# Shaping a minibinder against DsrE

A methionine at the end of a helix, with an aspartate just beyond it, marks this site on the sulfur reduction protein DsrE from unclassified Actinomycetota. The sequence used may be one domain of the protein.

Target: MPKAIGFVVTHAQDDPEMATLPLMLAIGGMTMDVEPAIVLQGEGVRLAVKGFAETVNAEGLSPLEGLLSAILGAGHKIMVCSPCMETRGIVESDLREGFFIGGAAKVVETMLRCDSFVRY

Starting binder, 73 residues: SAEEREQDRLLAEGARLLRLLKRQPAAPHFQSDEVRYQLDTARRDPSRISLKSLRFGVRLMRDEYERAERAAQ

A model of the two together, with the target as the first chain:
């Protein structure tokens, strides 16, 4: 089975650097045959909203939207935390393509199938 | 084999794109070190990097170069 590394992304415009770094690592892993499993929680769920990722820019780092597009374009779907969406008034029709909604059970299943799991 | 020919093509194209990107002022934050590491690894030991991953790395470089070319015009 291919190695997998999971990332919980909990930031967006509130901390562009911490939102961007996990996506850079996911791409690094993808160049070395490591599958990313990305979960958005907290403020990070906003990255899944149509048009939002383009507004997240960390000075000196790759544009977040470009990293996100590369990950999604390679066929990796990204999980979005359901209760985190609800508290922010985000509904399924707000999400761009390539994201799917999950709750605690799906997050735990993801954690258990990854060789490593890192929270940002 | 067909796989070996594709691998050679991807390595050559990757090396070409990386040289072009290093001289491209419109791509200052591209993850050049990551794709260089991938290419160097594959050259030293072709079994370490799958064709899938090489295609992804070359696609990253190609997409960035094309975007940077448009931005420079």
């Amino acid at each position: 089975m291919p190695k997998a590394i999971g990332f919980v992304v909990t930031h967006a415009q509130d901390d562009p650097e911490m939102a961007t770094l996990p996506l850079m690592l996911a791409i690094g892993g993808m160049t070395m045959d490591v599958e990313p499993a990305i979960v958005l929680q907290g403020e990070g769920v906003r990255l899944a909203v149509k048009g939002f990722a383009e507004t997240v820019n960390a000075e000196g780092l790759s544009p977040l939207e470009g990293l996100l597009s590369a990950i999604l374009g390679a066929g990796h779907k990204i999980m979005v935390c359901s209760p985190c969406m609800e508290t922010r008034g985000i509904v399924e029709s707000d999400l761009r393509e390539g994201f799917f909604i999950g709750g605690a059970a799906k997050v735990v299943e993801t954690m258990l199938r990854c060789d490593s799991f890192v929270r940002y | 084999s067909a796989e070996e020919r594709e691998q050679d093509r991807l390595l050559a194209e990757g090396a070409r794109l990386l040289r072009l990107l290093k001289r491209q002022p419109a791509a200052p934050h591209f993850q050049s070190d990551e794709v260089r590491y991938q290419l160097d690894t594959a050259r030293r030991d072709p079994s370490r990097i799958s064709l899938k991953s090489l295609r992804f790395g070359v696609r990253l470089m190609r997409d960035e170069y094309e975007r940077a070319e448009r931005a420079a015009q």

Every structure here was a computer model, and every binding outcome a prediction drawn from such models, with nothing measured.

In the starting complex, the binder's Tyr37 and Thr41 in helix 2, along with Ile49 in the following loop, surrounded that methionine, target Met32. The binder's Gln38, Ser50 and Ser53 made hydrogen bonds along the stretch from target Met30 to Asp33, while its Phe56 lay on a largely nonpolar helical surface.

At each step, a script mutated the best binder so far, called the parent, and the variant was compared with it. Below, target residues are labelled as such, and all others belong to the binder.

## 1. F30H/K52Q/F56Y

F30H/K52Q/F56Y was a far poorer predicted binder than the starting design. Loop residue Phe30 had only grazed target Ser62, and Lys52 in helix 3 had no lasting partner, but Phe56 had rested on target Ile27, Met30, Thr31 and Ala74. The variant could not be placed reliably. Tyrosine may have brought a hydroxyl into a greasy patch, though the three mutations could not be judged separately.

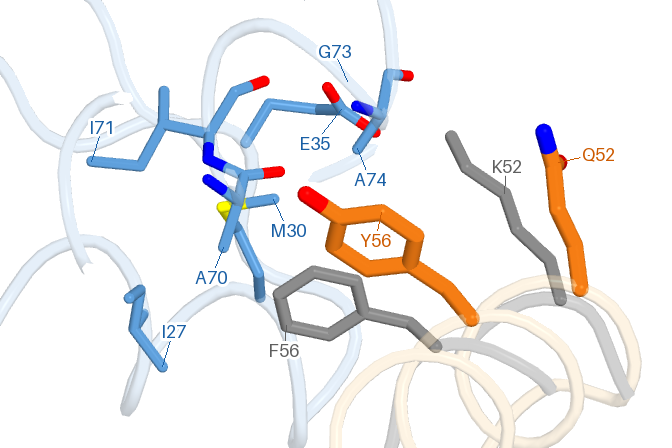
F56Y and K52Q overlaid on the parent's pose near target Ile27, Met30, Glu35 and Ala74, with old side chains gray, new ones orange and target residues blue. Each close-up shows one of several predicted models, with close polar atoms joined by dashes; a bond that most other predictions lack is treated as absent in the text.

## 2. H29V/F56Q/L60F

The calculation strongly disfavored H29V/F56Q/L60F. His29, in a loop, had made no consistent contact, and Leu60 in helix 3 had brushed target Ile27, Thr31 and Ala70. No dependable complex emerged. Glutamine probably replaced the nonpolar ring of Phe56 badly, and a larger residue one turn along evidently did not compensate.

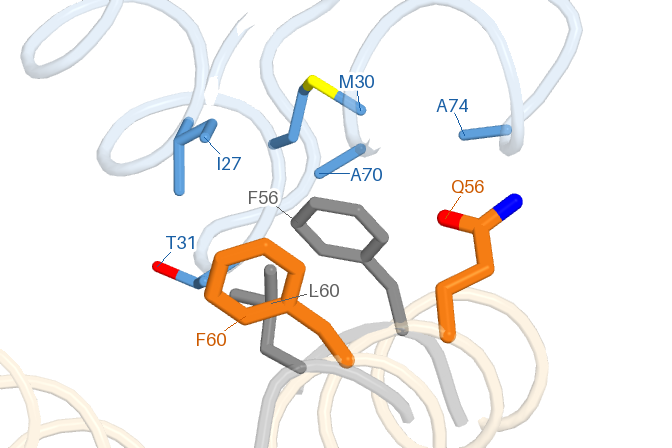
F56Q and L60F overlaid on the parent's pose beside target Ile27, Thr31 and Ala70.

## 3. F30W/R48N

F30W/R48N brought a large predicted loss. Both positions lay in loops at the rim, Phe30 near target Ser62 and Arg48 lightly touching target Met32 and Asp33. Such faint contacts did not explain why the variant's placement became uncertain. A change in loop shape was one possibility.

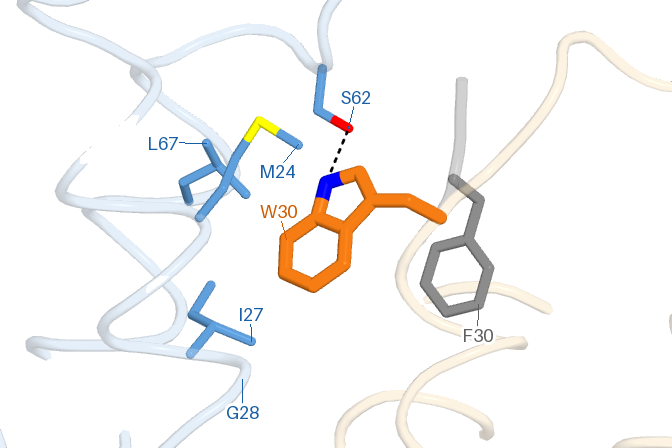
F30W near target Met24, Ser62 and Leu67.

## 4. Q38L/S53N/F56L

With Q38L/S53N/F56L, the modelled interaction got much weaker, and no clear binding mode remained. Gln38 had hydrogen-bonded to the backbone of target Thr31, which a leucine side chain cannot do. Ser53, in helix 3, had bonded to the backbone of target Met30 and Asp33 and to the aspartate's side chain, an arrangement perhaps too tight for asparagine. The Phe56 ring was lost as well.

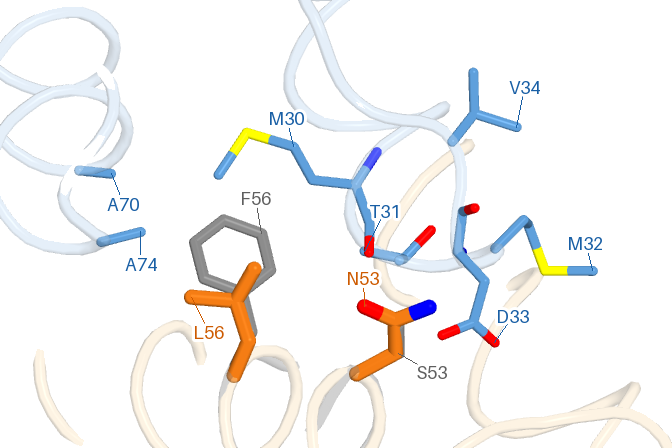
F56L and S53N overlaid on the parent's pose near target Met30, Thr31 and Asp33.

## 5. I49L/F56L

I49L/F56L was heavily disfavored by the calculation, although both positions stayed hydrophobic. Ile49 had leaned on target Met32, and Phe56 had spanned target Ile27 to Ala74. The variant found no convincing fit. Shape may have mattered, since leucine branches farther out than isoleucine and lacks the broad face of phenylalanine.

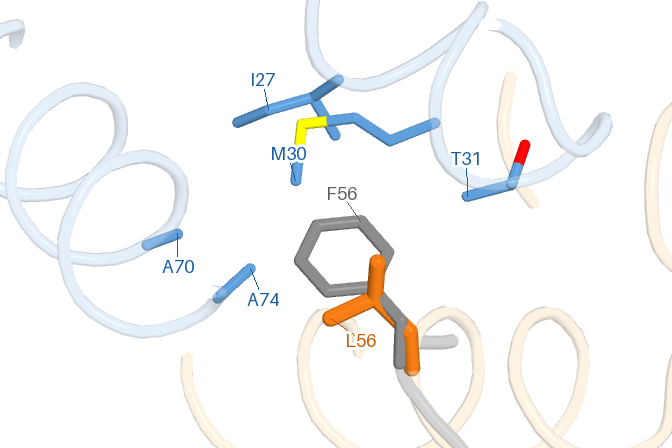
F56L among target Ile27, Met30, Thr31 and Ala74.

## 6. F30T/Q38Y/L60Y

A steep predicted loss followed F30T/Q38Y/L60Y, leaving the complex ill defined. Phe30 and Leu60 had been marginal contacts, whereas Gln38 had both lain against target Thr31 and bonded to its backbone. A rigid tyrosine was unlikely to put its hydroxyl where the amide had been, but any of the three mutations could have contributed.

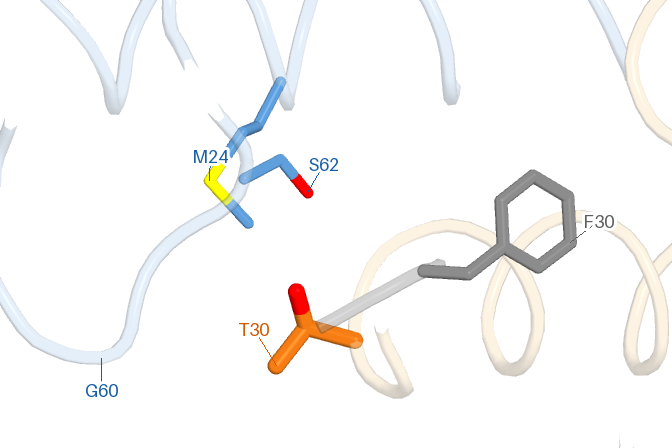
F30T overlaid on the parent's pose near target Met24, Gly60 and Ser62.

## 7. Y37L/F56V

Y37L/F56V made a much poorer predicted binder, so the starting design remained the parent. Tyr37 had flanked target Met32, and aromatic rings pair well with methionine's polarizable sulfur. Removing that ring and shrinking Phe56 probably thinned both nonpolar contact areas, and the variant had no trustworthy placement.

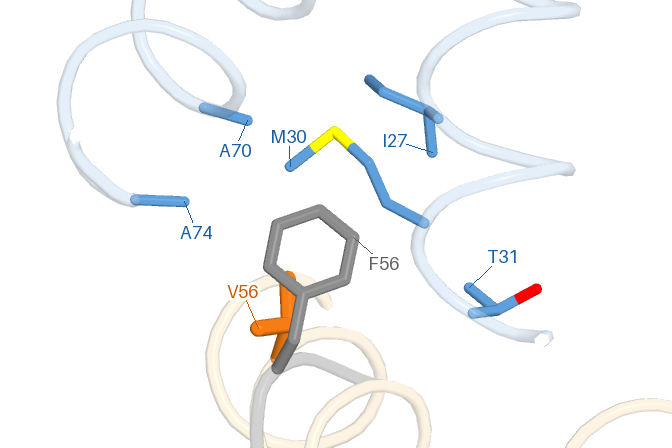
F56V overlaid on the parent's pose beside target Ile27, Met30 and Ala74.

## 8. E34Q/I49V

E34Q/I49V gave a predicted gain and became the parent. Glu34, in helix 2, had only skimmed target Gly28 and Thr31, while Gln34 hydrogen-bonded to the backbone of target Met24 and Gly28. Unlike a carboxylate, an amide can donate to backbone carbonyls, a plausible source of the gain. Val49 kept the contact with target Met32, which Gln38 now also reached, so the smaller residue may have helped too.

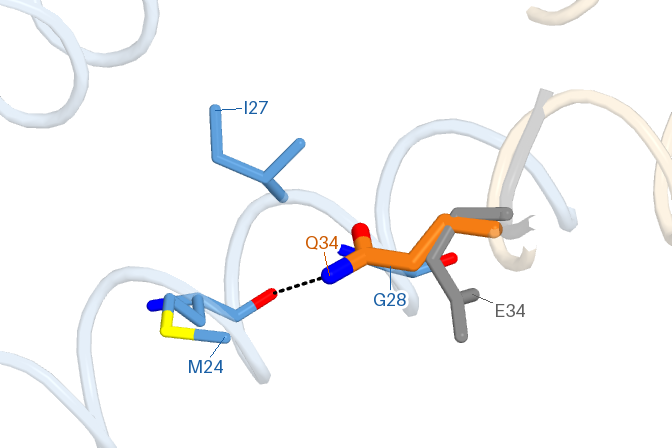
E34Q beside target Met24, Ile27 and Gly28.

## 9. S50N/K52E

The modelled interaction weakened sharply with S50N/K52E. Loop residue Ser50 had held target Asp33 through both backbone and side-chain hydrogen bonds, while Lys52 had no persistent contact. The variant could not be positioned with confidence. Asparagine may have missed the serine's geometry, and Glu52 added negative charge near an acidic stretch of the target.

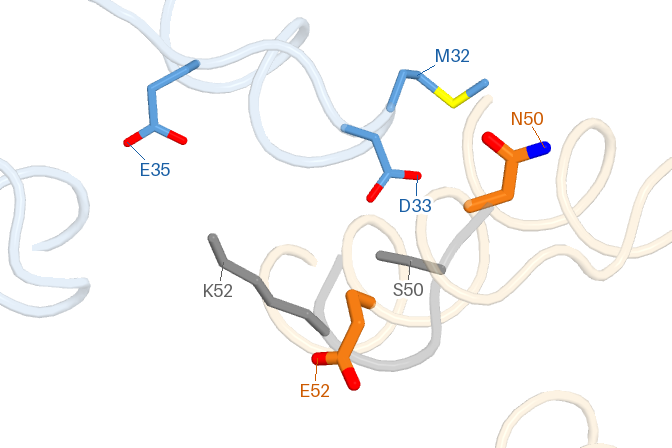
S50N and K52E overlaid on the parent's pose near target Asp33 and Glu35.

## 10. R48K/S50R

R48K/S50R was a far poorer predicted binder. Arg50 kept the backbone hydrogen bond to target Asp33 and lay against that residue, but the side-chain bond made by serine was gone. Lys48 grazed only target Asp33, where arginine had also brushed Met32. A new bond from Gln34 to target Thr31 did not make up the difference. A well-placed hydroxyl seemed more useful here than an opposite charge.

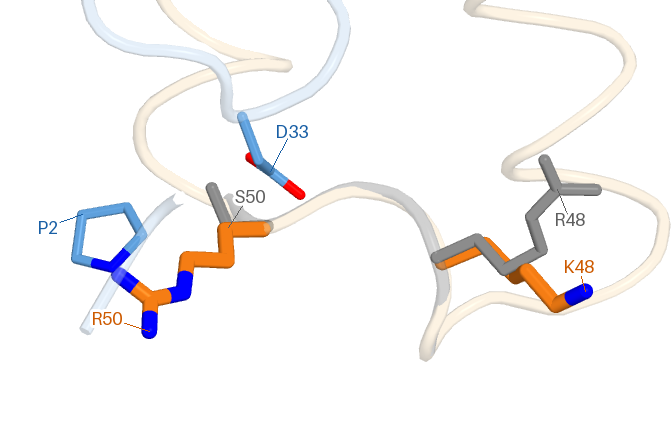
S50R and R48K with target Pro2 and Asp33.

## 11. Q34Y/S50N

Q34Y/S50N produced a large predicted loss and no reliable complex. It removed two hydrogen-bonding side chains at once: the Gln34 amide at the backbone of target Met24 and Gly28, and the Ser50 hydroxyl at target Asp33. Tyrosine may have been too bulky against the helix, but S50N had already appeared in a large loss and might have sufficed.

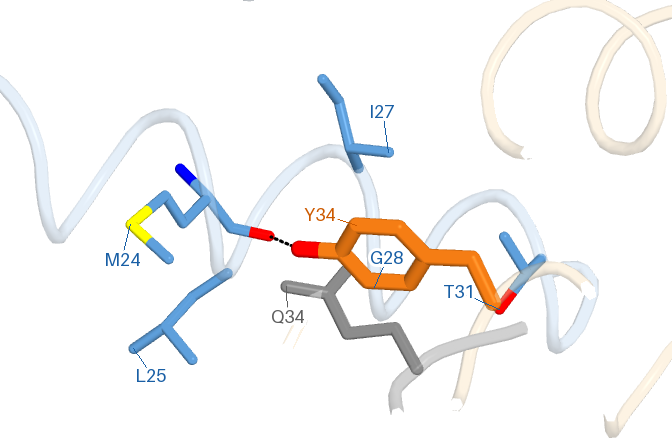
Q34Y near target Met24, Gly28 and Thr31.

## 12. F30L/S50K

The calculation came out firmly against F30L/S50K. Like arginine, Lys50 kept the backbone bond and rested on target Asp33 without a side-chain hydrogen bond. Leu30 lost the slight touch on target Ser62, and neighboring His29 no longer lay against target Gly60 and Leu61, as it did in this parent. Both ends of the interface appeared to suffer.

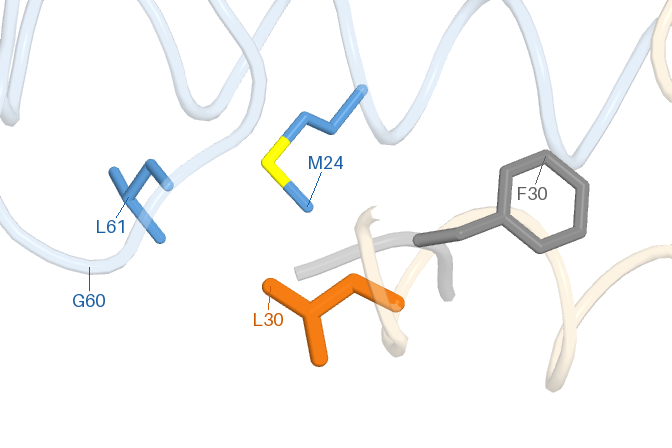
F30L near target Met24, Gly60 and Leu61, with the parent overlaid on the variant's pose.

## 13. Q38I/L60F

Under Q38I/L60F, the modelled interaction became far weaker and the binder's position uncertain. Gln38 had combined a hydrogen bond to the backbone of target Thr31 with packing on target Thr31 and Met32, and isoleucine could at best supply the packing. Phenylalanine may also have crowded the spot where Leu60 had just reached target Ile27 and Ala70.

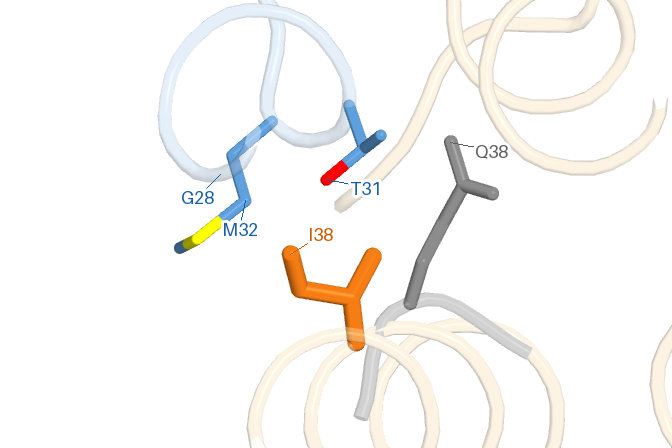
Q38I beside target Gly28, Thr31 and Met32.

## 14. A12D/H29N/Q34I

A12D/H29N/Q34I was a better predicted binder and was carried forward. Ile34 traded glutamine's backbone hydrogen bonds for packing on target Gly28 and Thr31. Glycine leaves a helix surface open, which may suit a compact nonpolar partner.

His29 had bonded to the backbone of target Gly60, packed on target Gly60 and Leu61, and bonded through its own backbone to target Ser62. Asn29 merely brushed that serine, but its neighbors shifted. Phe30 replaced Gln31 against target Met24, while Gln31 bonded to target Ser62 and packed on target Leu67. Position 12, in helix 1, made no regular contact before or after. No single mutation could be credited.

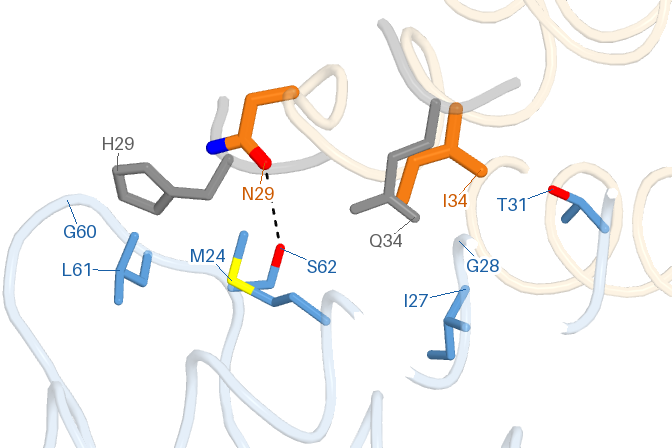
Q34I and H29N with target Gly28, Thr31, Gly60 and Ser62.

## 15. Q38E/S53R/F56S

Q38E/S53R/F56S caused a severe predicted loss, with no credible placement. Glutamate could not donate a hydrogen bond to the backbone of target Thr31 as Gln38 probably had. Arginine was likely too long for the niche of Ser53, and serine could cover little of the patch under Phe56, which now included target Ala70.

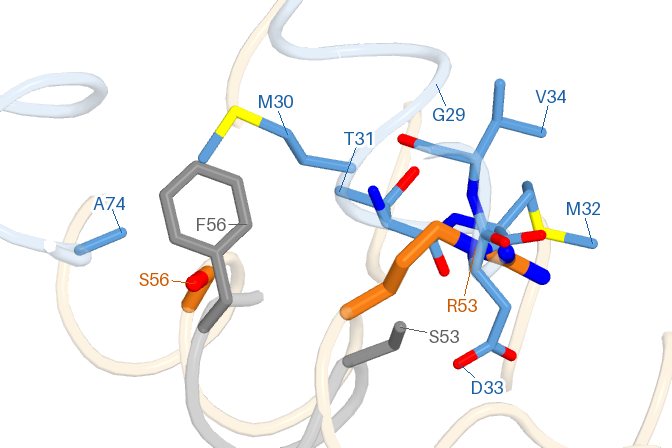
F56S and S53R overlaid on the parent's pose near target Met30, Asp33 and Ala74.

## 16. S53D/F56Y

S53D/F56Y was strongly disfavored in the calculation and left the binding mode unresolved. Where Ser53 had bonded to target Asp33 and the nearby backbone, aspartate would face a like charge. Tyr56 again added a hydroxyl to the ring lying on target Ile27 and Met30. Either could have been responsible.

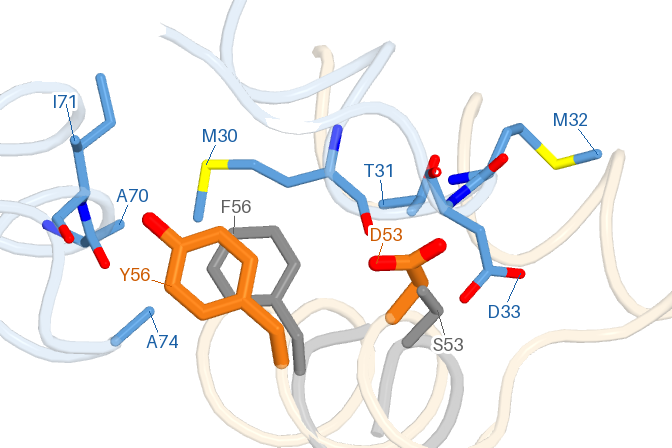
F56Y and S53D overlaid on the parent's pose near target Met30, Asp33 and Ala74.

## 17. V49L/K52H

V49L/K52H proved a much poorer predicted binder, and its placement was doubtful. Val49 had sat against target Met32, and Lys52 had lightly touched target Glu35. Leucine at 49 had now accompanied two losses, hinting that the methionine suited a β-branched neighbor, although losing the lysine's charge may also have mattered.

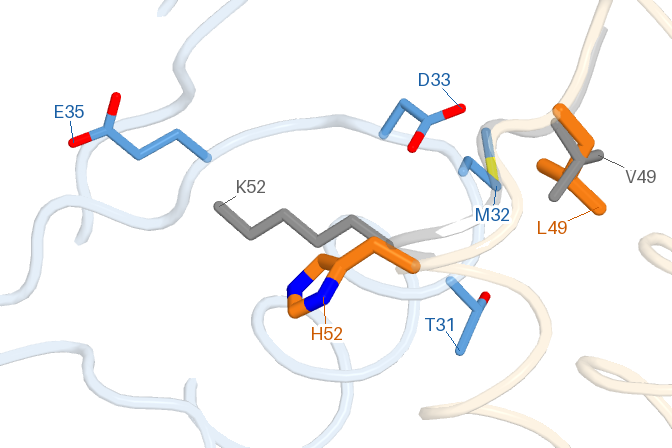
V49L and K52H near target Met32, Asp33 and Glu35.

## 18. R23A/Q31P

The modelled interaction got stronger with R23A/Q31P, and both mutations were kept. Position 23, in helix 1, had no stable target contact either way. Pro31 gave up glutamine's bond to target Ser62 and its packing on target Leu67, only grazing target Met24 and Ser62, and Phe30 stopped packing on target Met24. However, Asn29 settled against target Gly60 and Leu61 and bonded through its backbone to target Ser62. Proline may have stiffened the loop in a helpful shape, though its effect was not isolated.

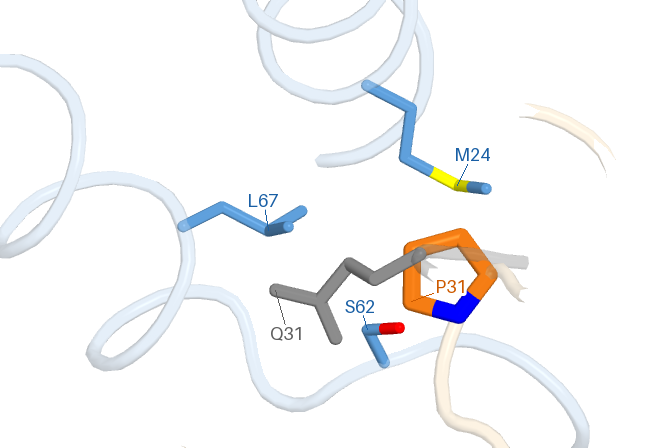
Q31P near target Met24, Ser62 and Leu67.

## What the target wants from a binder

The best design came from step 18 and carried A12D/R23A/H29N/Q31P/E34I/I49V relative to the start. It was a far better predicted binder, with a confidently modelled interface.

Final binder: SAEEREQDRLLDEGARLLRLLKAQPAAPNFPSDIVRYQLDTARRDPSRVSLKSLRFGVRLMRDEYERAERAAQ

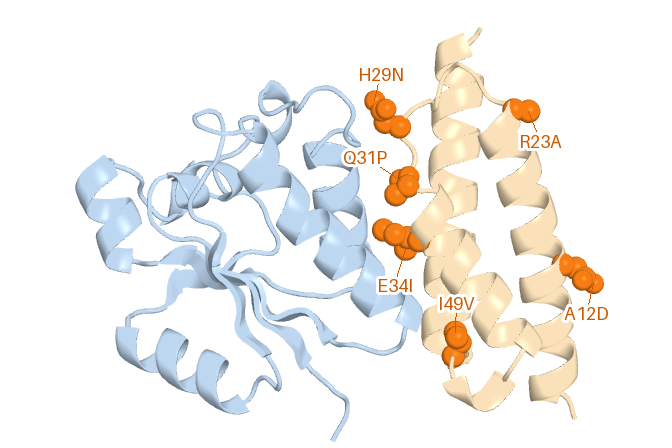
The final complex, with the target pale blue, the binder pale orange and side chains that differ from the start as orange spheres.

The predictions favored enclosing target Met32 with Tyr37, Gln38, Thr41 and a β-branched residue at 49, with Gln38 also bonding to the backbone of target Thr31. At target Asp33 they favored the small hydroxyls of Ser50 and Ser53. On the helical surface, they favored Phe56 over target Ile27, Met30, Thr31 and Ala74, and compact Ile34 over target Ile27, Gly28 and Thr31. At the edge, the favored loop contained Pro31 and set Asn29 against target Gly60 to Ser62.

The calculations disfavored variants with larger or charged residues at 50 and 53, leucine at 49, aromatics at 60, or any tested replacement of Phe30, Tyr37, Gln38 or Phe56. Because mutations always came in groups, these were patterns rather than verdicts on single residues. Overall, the predictions favored keeping the hydrogen bonds and aromatic rings around target Met30 to Asp33, and refining the contacts beside them.